A phenylalanine on a strand is the only aromatic residue in this site on a MerR family transcriptional regulator from Actinomycetes. Nearby lie one helix bearing acidic side chains and another presenting a leucine and two arginines. All structures and binding effects described here come from computation, with none measured.

Target sequence: MQIGDVAERTSLSLRTIRHYEEVGLLPEAQRSPGGFRLYTEDAVTRLLLIKQMKPLDFTLEQMREILDVRQRLASPRCSDKTRAGLQATLEDYQRLADDKLTELRRKVEHAEAFAAHLREPLS

Starting minibinder, 74 residues: GEEEMRAIARKVVASLTPEQLQLLYDYFTGELKSPEERAAARALIREKLKELGMSDEEGSGGWEDMIYNVVDEQ

At the start, binder Trp63 and Met66 rest against that phenylalanine, Phe36. Binder helices 2 and 5 meet target Leu14, Arg15 and Arg18, while helix 3 offers arginines to target Asp5 and Glu8.

## Candidate 1: Tyr27Ala

The predicted verdict on Tyr27Ala is strongly detrimental. In the starting design, this helix 2 tyrosine lies against target Leu14, and with alanine the binder cannot be placed reliably. A methyl group probably leaves too much of the ring's space unfilled. The starting design remains the running best.

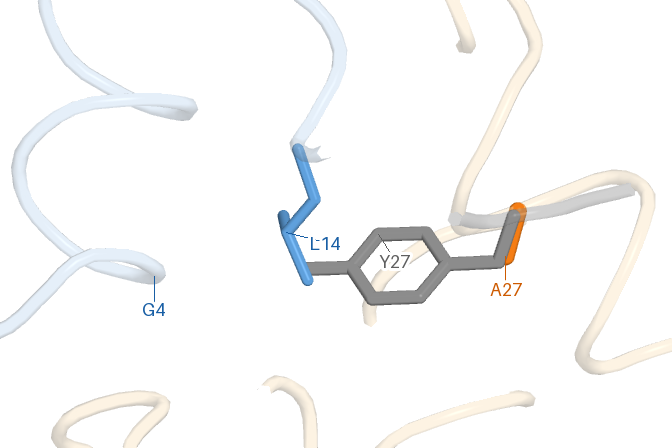
Tyr27Ala beside target Gly4 and Leu14, with the old side chain in gray, the new one in orange and target residues in blue. Throughout, dashed lines are the polar contacts of just the one model drawn; only those that persist from model to model count as bonds in the text.

## Candidate 2: Phe28Leu

With Phe28Leu, binding would probably be compromised. The helix 2 phenylalanine touches target Leu14, and its backbone hydrogen-bonds to the backbones of Leu14 and Arg15. Leucine keeps only the Arg15 bond, and binder Tyr68 also parts from Leu14. New contacts from binder Met5 to target Gly34 and Phe36 apparently do not compensate, so Phe28 stays.

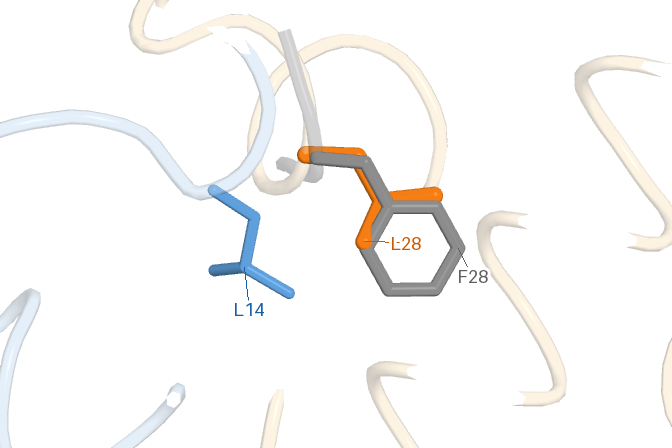
Phe28Leu shown with target Leu14.

## Candidate 3: Glu31Phe

Here Glu31Phe is examined, and modelled binding is essentially unaffected. Neither side chain at this loop position holds a lasting contact with the target, which may be why such different chemistry matters so little. Binder Met5 again reaches target Gly34 and Phe36, without evident benefit. The mutation is not carried forward.

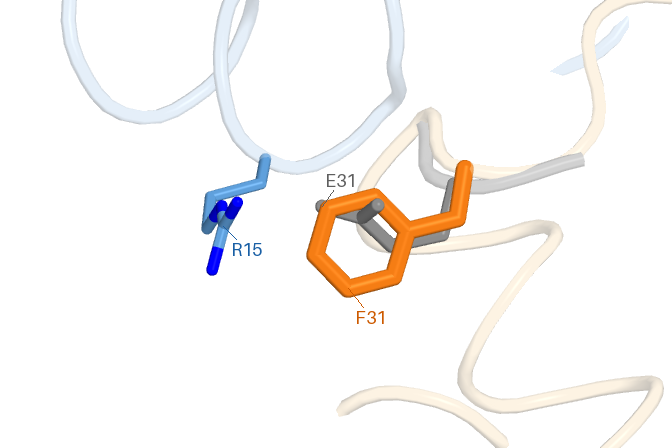
Glu31Phe shown with target Arg15.

## Candidate 4: Tyr68Gln

Tyr68Gln greatly weakens predicted binding. From helix 5, the tyrosine spreads across target Leu14, Arg15 and Arg18, whereas the glutamine variant yields no trustworthy complex. An aromatic face suits both a leucine and the long arms of arginines, and glutamine likely lacks the breadth to replace it. Tyr68 is retained.

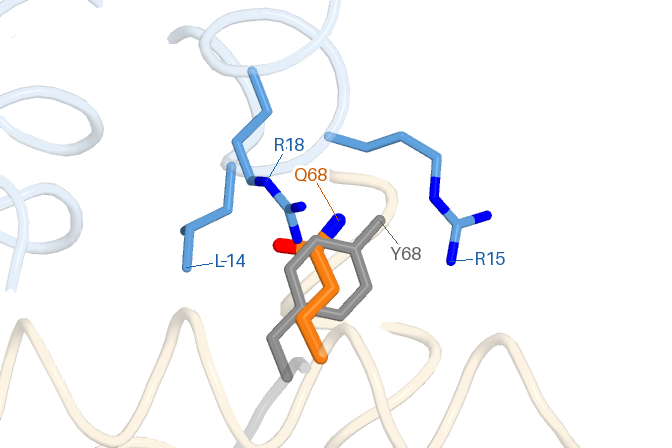
Tyr68Gln with target Leu14, Arg15 and Arg18.

## Candidate 5: Arg38Gln and Asp65Pro

In brief, the prediction for Arg38Gln with Asp65Pro is far worse. Arg38 in helix 3 normally pairs with target Glu8, while Asp65 in helix 5 touches target Ile3 and forms salt bridges with Arg18 and Arg37. The variant has no dependable bound arrangement. Both charges disappear and proline may distort the helix, but the effects cannot be separated. Both mutations are dropped.

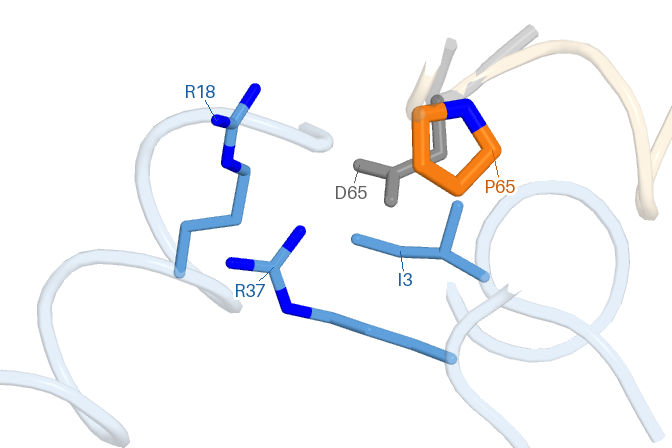
Asp65Pro, with the variant laid onto the earlier design's pose, near target Ile3, Arg18 and Arg37.

## Candidate 6: Asp72Glu

The Asp72Glu substitution enhances predicted affinity. Aspartate at this helix 5 position has no stable partner, but glutamate forms a salt bridge with target Arg18, plausibly because its extra methylene brings the charge within reach. Elsewhere, binder Met5 gains contact with target Phe36, and the backbone of binder Gly62 loses its hydrogen bond to target Gln2. This candidate becomes the running best.

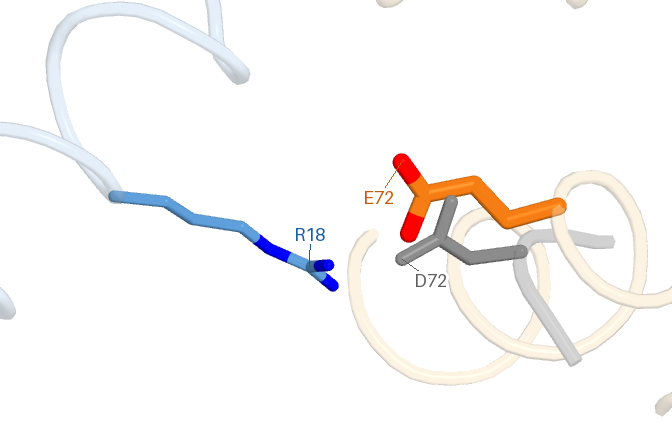
Asp72Glu shown with target Arg18.

## Candidate 7: Met5Leu and Gly59Thr

For Met5Leu with Gly59Thr, the computed verdict is beneficial. In helix 1, methionine meets only target Phe36, while leucine covers Gly35 as well. In helix 4, Gly59 grazes Phe36 and threonine makes no persistent contact. A branched hydrophobic side chain fitting against the target strand is a reasonable explanation, though neither mutation is tested alone. Both enter the running best.

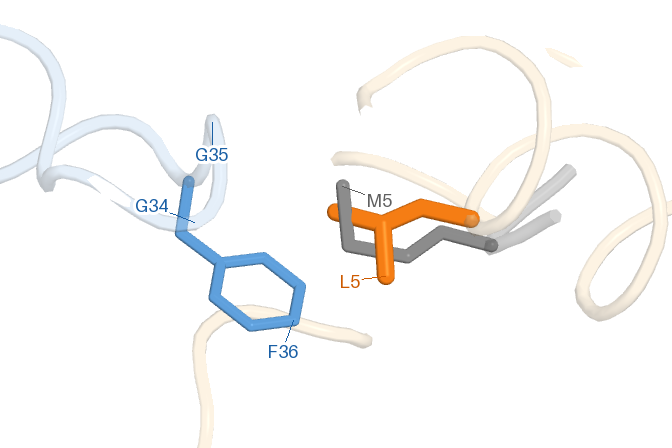
Met5Leu with target Gly34, Gly35 and Phe36.

## Candidate 8: Gly1Leu and Arg42Asp

If Gly1Leu and Arg42Asp were made together, binding would probably be severely compromised. The N-terminal leucine firms up a faint contact with target Gly34. In helix 3, however, aspartate gives up the arginine's contact with target Gly4 and its salt bridge to Asp5. Binder Arg38 also leaves target Glu8, and binder Tyr27 leaves target Leu14. Repulsion from the acidic helix is a likely contributor, although the pair does not isolate it. Neither mutation is kept.

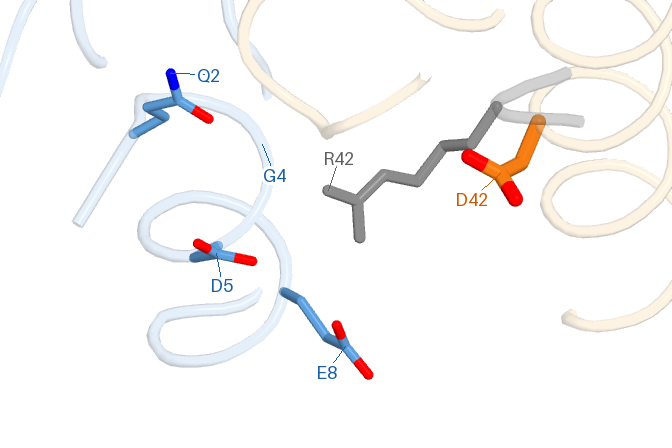
Arg42Asp with target Gln2, Gly4, Asp5 and Glu8.

## Candidate 9: Phe28Glu

This candidate carries Phe28Glu, which leaves predicted binding about the same. Glutamate loses the ring's packing against target Leu14 but preserves the backbone hydrogen bonds to Leu14 and Arg15. Binder Glu72 also gains a salt bridge to target Arg15. Intact backbone pairing and favorable charge near the arginines may offset the missing ring. The running best keeps Phe28.

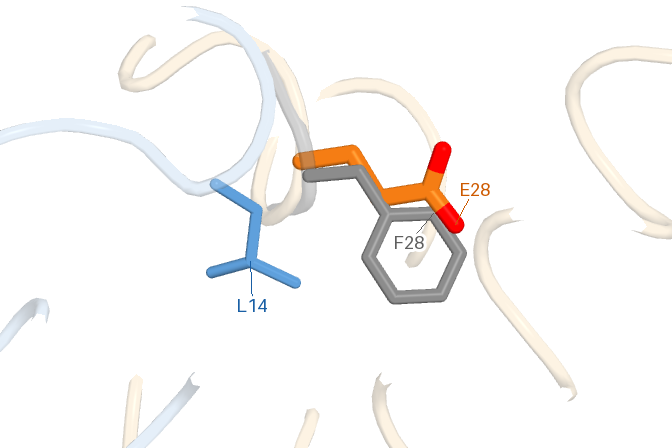
Phe28Glu shown with target Leu14.

## Candidate 10: Thr29Glu

Thr29Glu has no appreciable effect on computed binding. The helix 2 threonine leans on target Arg15, and glutamate does the same while adding a salt bridge. Such a pair may repay little more than the cost of shedding water and ordering a flexible side chain. Threonine stays.

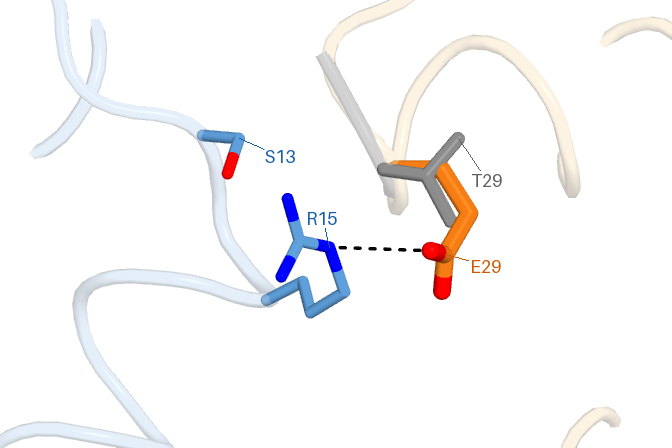
Thr29Glu with target Ser13 and Arg15.

## Candidate 11: Gly61Leu

In a word, the prediction for Gly61Leu is better. This loop glycine already hydrogen-bonds through its backbone to target Gln2. Leucine preserves that bond and adds a side chain against target Phe36, probably burying more of the ring alongside binder Leu5, Trp63 and Met66. The mutation joins the running best.

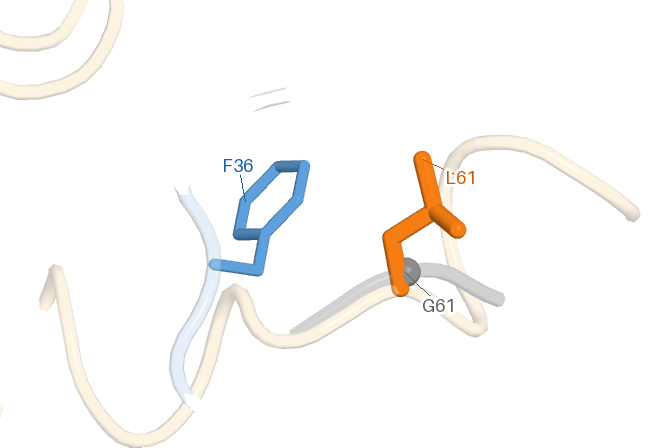
Gly61Leu shown with target Phe36.

## Candidate 12: Leu61Ser and Asn69Glu

Together, the Leu61Ser and Asn69Glu substitutions reduce expected affinity. Serine abandons target Phe36 and Gln2 for Gly4, hydrogen-bonding to its backbone. In helix 5, glutamate replaces a hydrogen bond to target Arg18 with salt bridges to Arg18 and Arg37. Meanwhile binder Arg42 switches from target Asp5 to Glu8, which binder Arg38 releases. Lost hydrophobic cover and this rearrangement may outweigh the new pairs, but neither mutation can be blamed alone. Both are set aside.

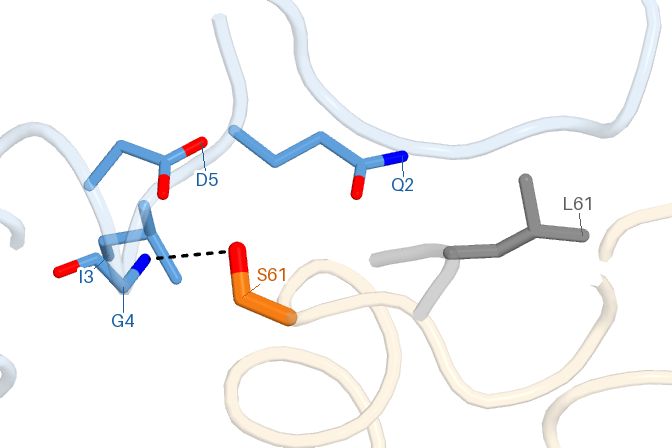
Leu61Ser, with the old binder laid onto the new pose, near target Gln2, Ile3, Gly4 and Asp5.

## Candidate 13: Tyr68Arg

The modelled verdict on Tyr68Arg is highly detrimental. In the running best, the tyrosine lies against target Arg15 and Arg18, and with arginine no reliable placement emerges. Like charges could repel here, but neutral glutamine also fares very poorly, so loss of the aromatic side chain is the simpler shared explanation. Tyr68 remains.

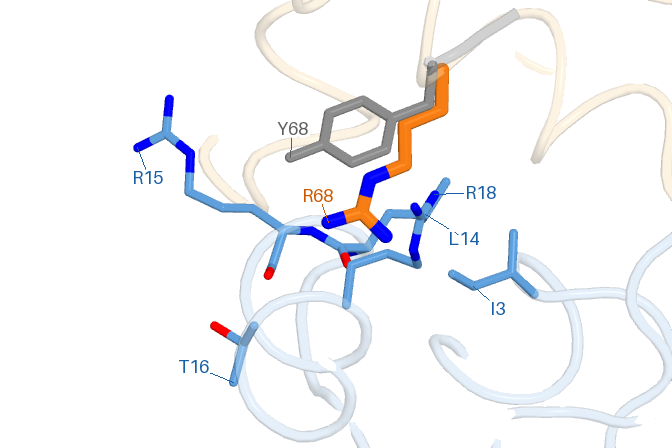
Tyr68Arg, with the variant laid onto the earlier design's pose, near target Leu14, Arg15 and Arg18.

## Candidate 14: Ser60Ala

If Ser60Ala were made, binding would probably be much the same. Serine and alanine at this helix 4 position both merely brush target Gln2, suggesting that the hydroxyl contributes little. The running best is unchanged.

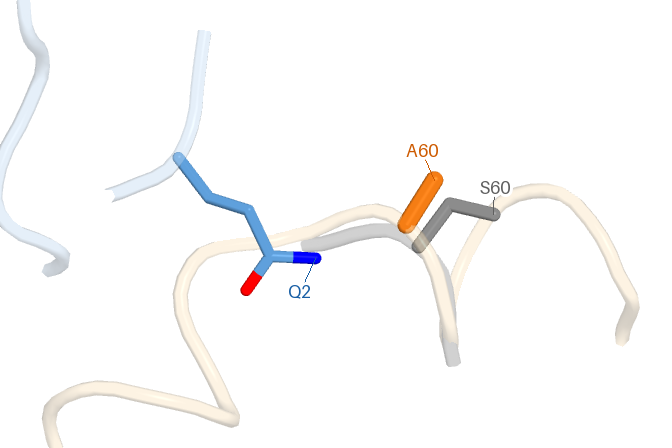
Ser60Ala shown with target Gln2.

## Candidate 15: Gly62Trp

Here the mutation is Gly62Trp, and predicted binding is sharply diminished. The loop glycine only skims target Gln2 and Phe36. Tryptophan settles against Phe36, but binder Leu61 and Trp63 lose their hold on it, so the large ring seems to displace its neighbors. Binder Tyr25 also loses a hydrogen bond to target Arg15. Binder Glu72 regains its lapsed bridge to target Arg18, which is apparently not enough. Glycine stays.

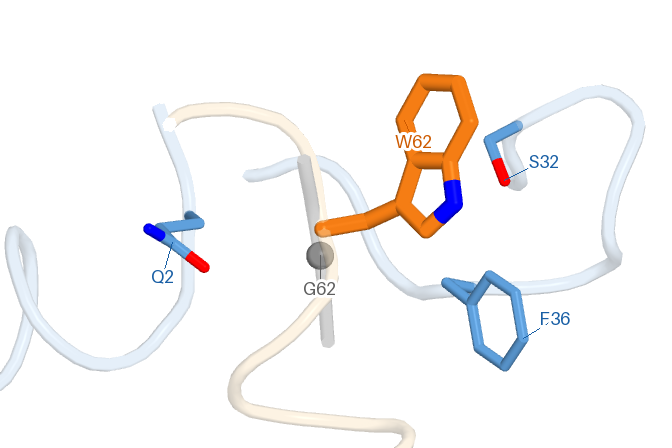
Gly62Trp with target Gln2, Ser32 and Phe36.

## Candidate 16: Glu64Ala

Glu64Ala greatly weakens modelled binding. This helix 5 glutamate rests on target Gln2, makes a backbone hydrogen bond to it, and also bonds to the backbone of target Gly4. A carboxylate suits the exposed amide groups at the start of a helix, so it may act as an anchor. Alanine only grazes target Leu14, while binder Tyr27 loses that leucine and binder Arg42 shifts from target Asp5 to Glu8. Glu64 is retained.

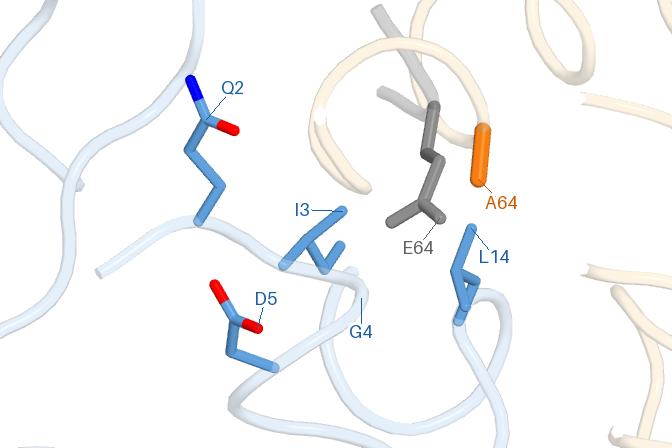
Glu64Ala with target Gln2, Ile3, Gly4, Asp5 and Leu14.

## Candidate 17: Phe28Ala

Summed up in a word, the computed result for Phe28Ala is worse. Alanine still touches target Leu14 and keeps the backbone bonds to Leu14 and Arg15, so local contacts do not explain the decline. Farther away, binder Leu61 and Glu64 lose their bonds to target Gln2. Since glutamate is tolerated here, a shift in how the binder sits is more plausible than a strict need for a ring. The mutation is discarded.

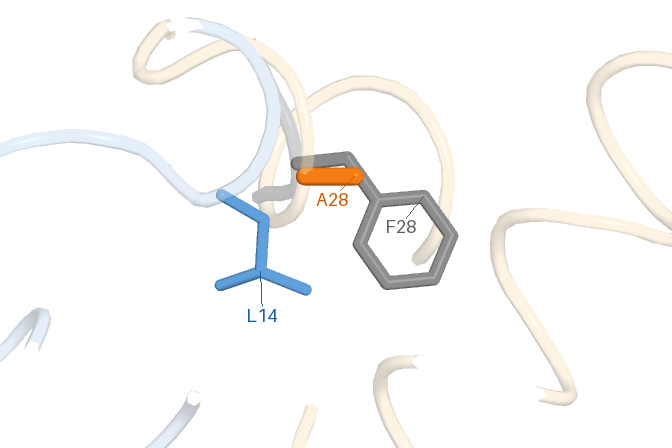
Phe28Ala shown with target Leu14.

## Candidate 18: Tyr27Phe

The Tyr27Phe substitution reduces predicted affinity. Without its hydroxyl, the ring no longer stays against target Leu14. Binder Arg42 trades target Asp5 for Glu8, and binder Leu61 loses its bond to target Gln2. Taken with the alanine result, this suggests that both ring and hydroxyl help seat the binder, although no hydrogen bond from that hydroxyl to the target is evident. Tyr27 stays.

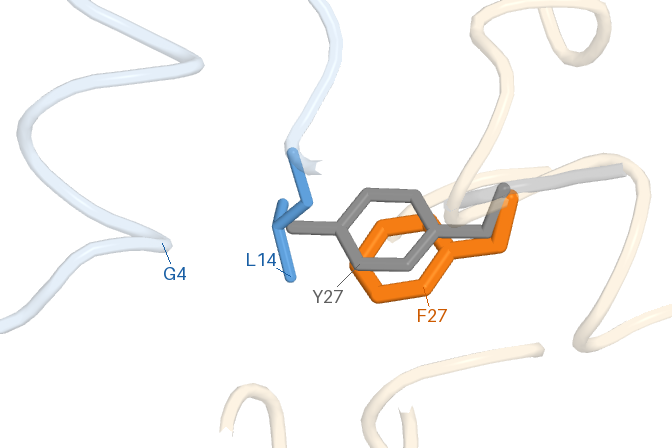
Tyr27Phe with target Gly4 and Leu14.

## What the target wants

The best design overall is candidate 11, which carries Met5Leu, Gly59Thr, Gly61Leu and Asp72Glu. It is predicted to bind far better than the start, with a confidently modelled interface.

Final sequence: GEEELRAIARKVVASLTPEQLQLLYDYFTGELKSPEERAAARALIREKLKELGMSDEETSLGWEDMIYNVVEEQ

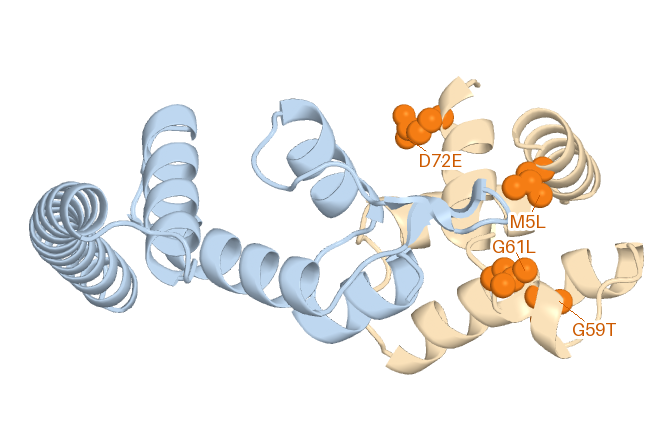
The whole final complex, with the target in pale blue, the binder in pale orange and side chains that differ from the start as orange spheres.

The predictions favor hydrophobic cover around target Phe36, supplied by binder Leu5, Leu61, Trp63 and Met66, with glycine leaving room at position 62. Along target Leu14, Arg15 and Arg18, they favor tyrosines at binder positions 27 and 68. Binder position 28 pairs with the target backbone and accepts phenylalanine or glutamate, but does less well with leucine or alanine.

The favored polar arrangement puts binder Glu64 at target Gln2 and Gly4, binder Arg38 and Arg42 opposite target Glu8 and Asp5, and binder Asp65 against target Arg18 and Arg37. Of these binder residues, only Glu64 is tested alone. Glutamate is also preferred to aspartate at binder position 72, though its salt bridge comes and goes and is absent from the final model.

The predictions argue against replacing either tyrosine, trimming Glu64 or crowding position 62, and more tentatively against an acid at 42 or a proline at 65. The mutations tried at binder positions 29, 31 and 60 make little difference. An added salt bridge or larger side chain does not ensure better predicted binding, and it looks most promising when the surrounding contacts survive.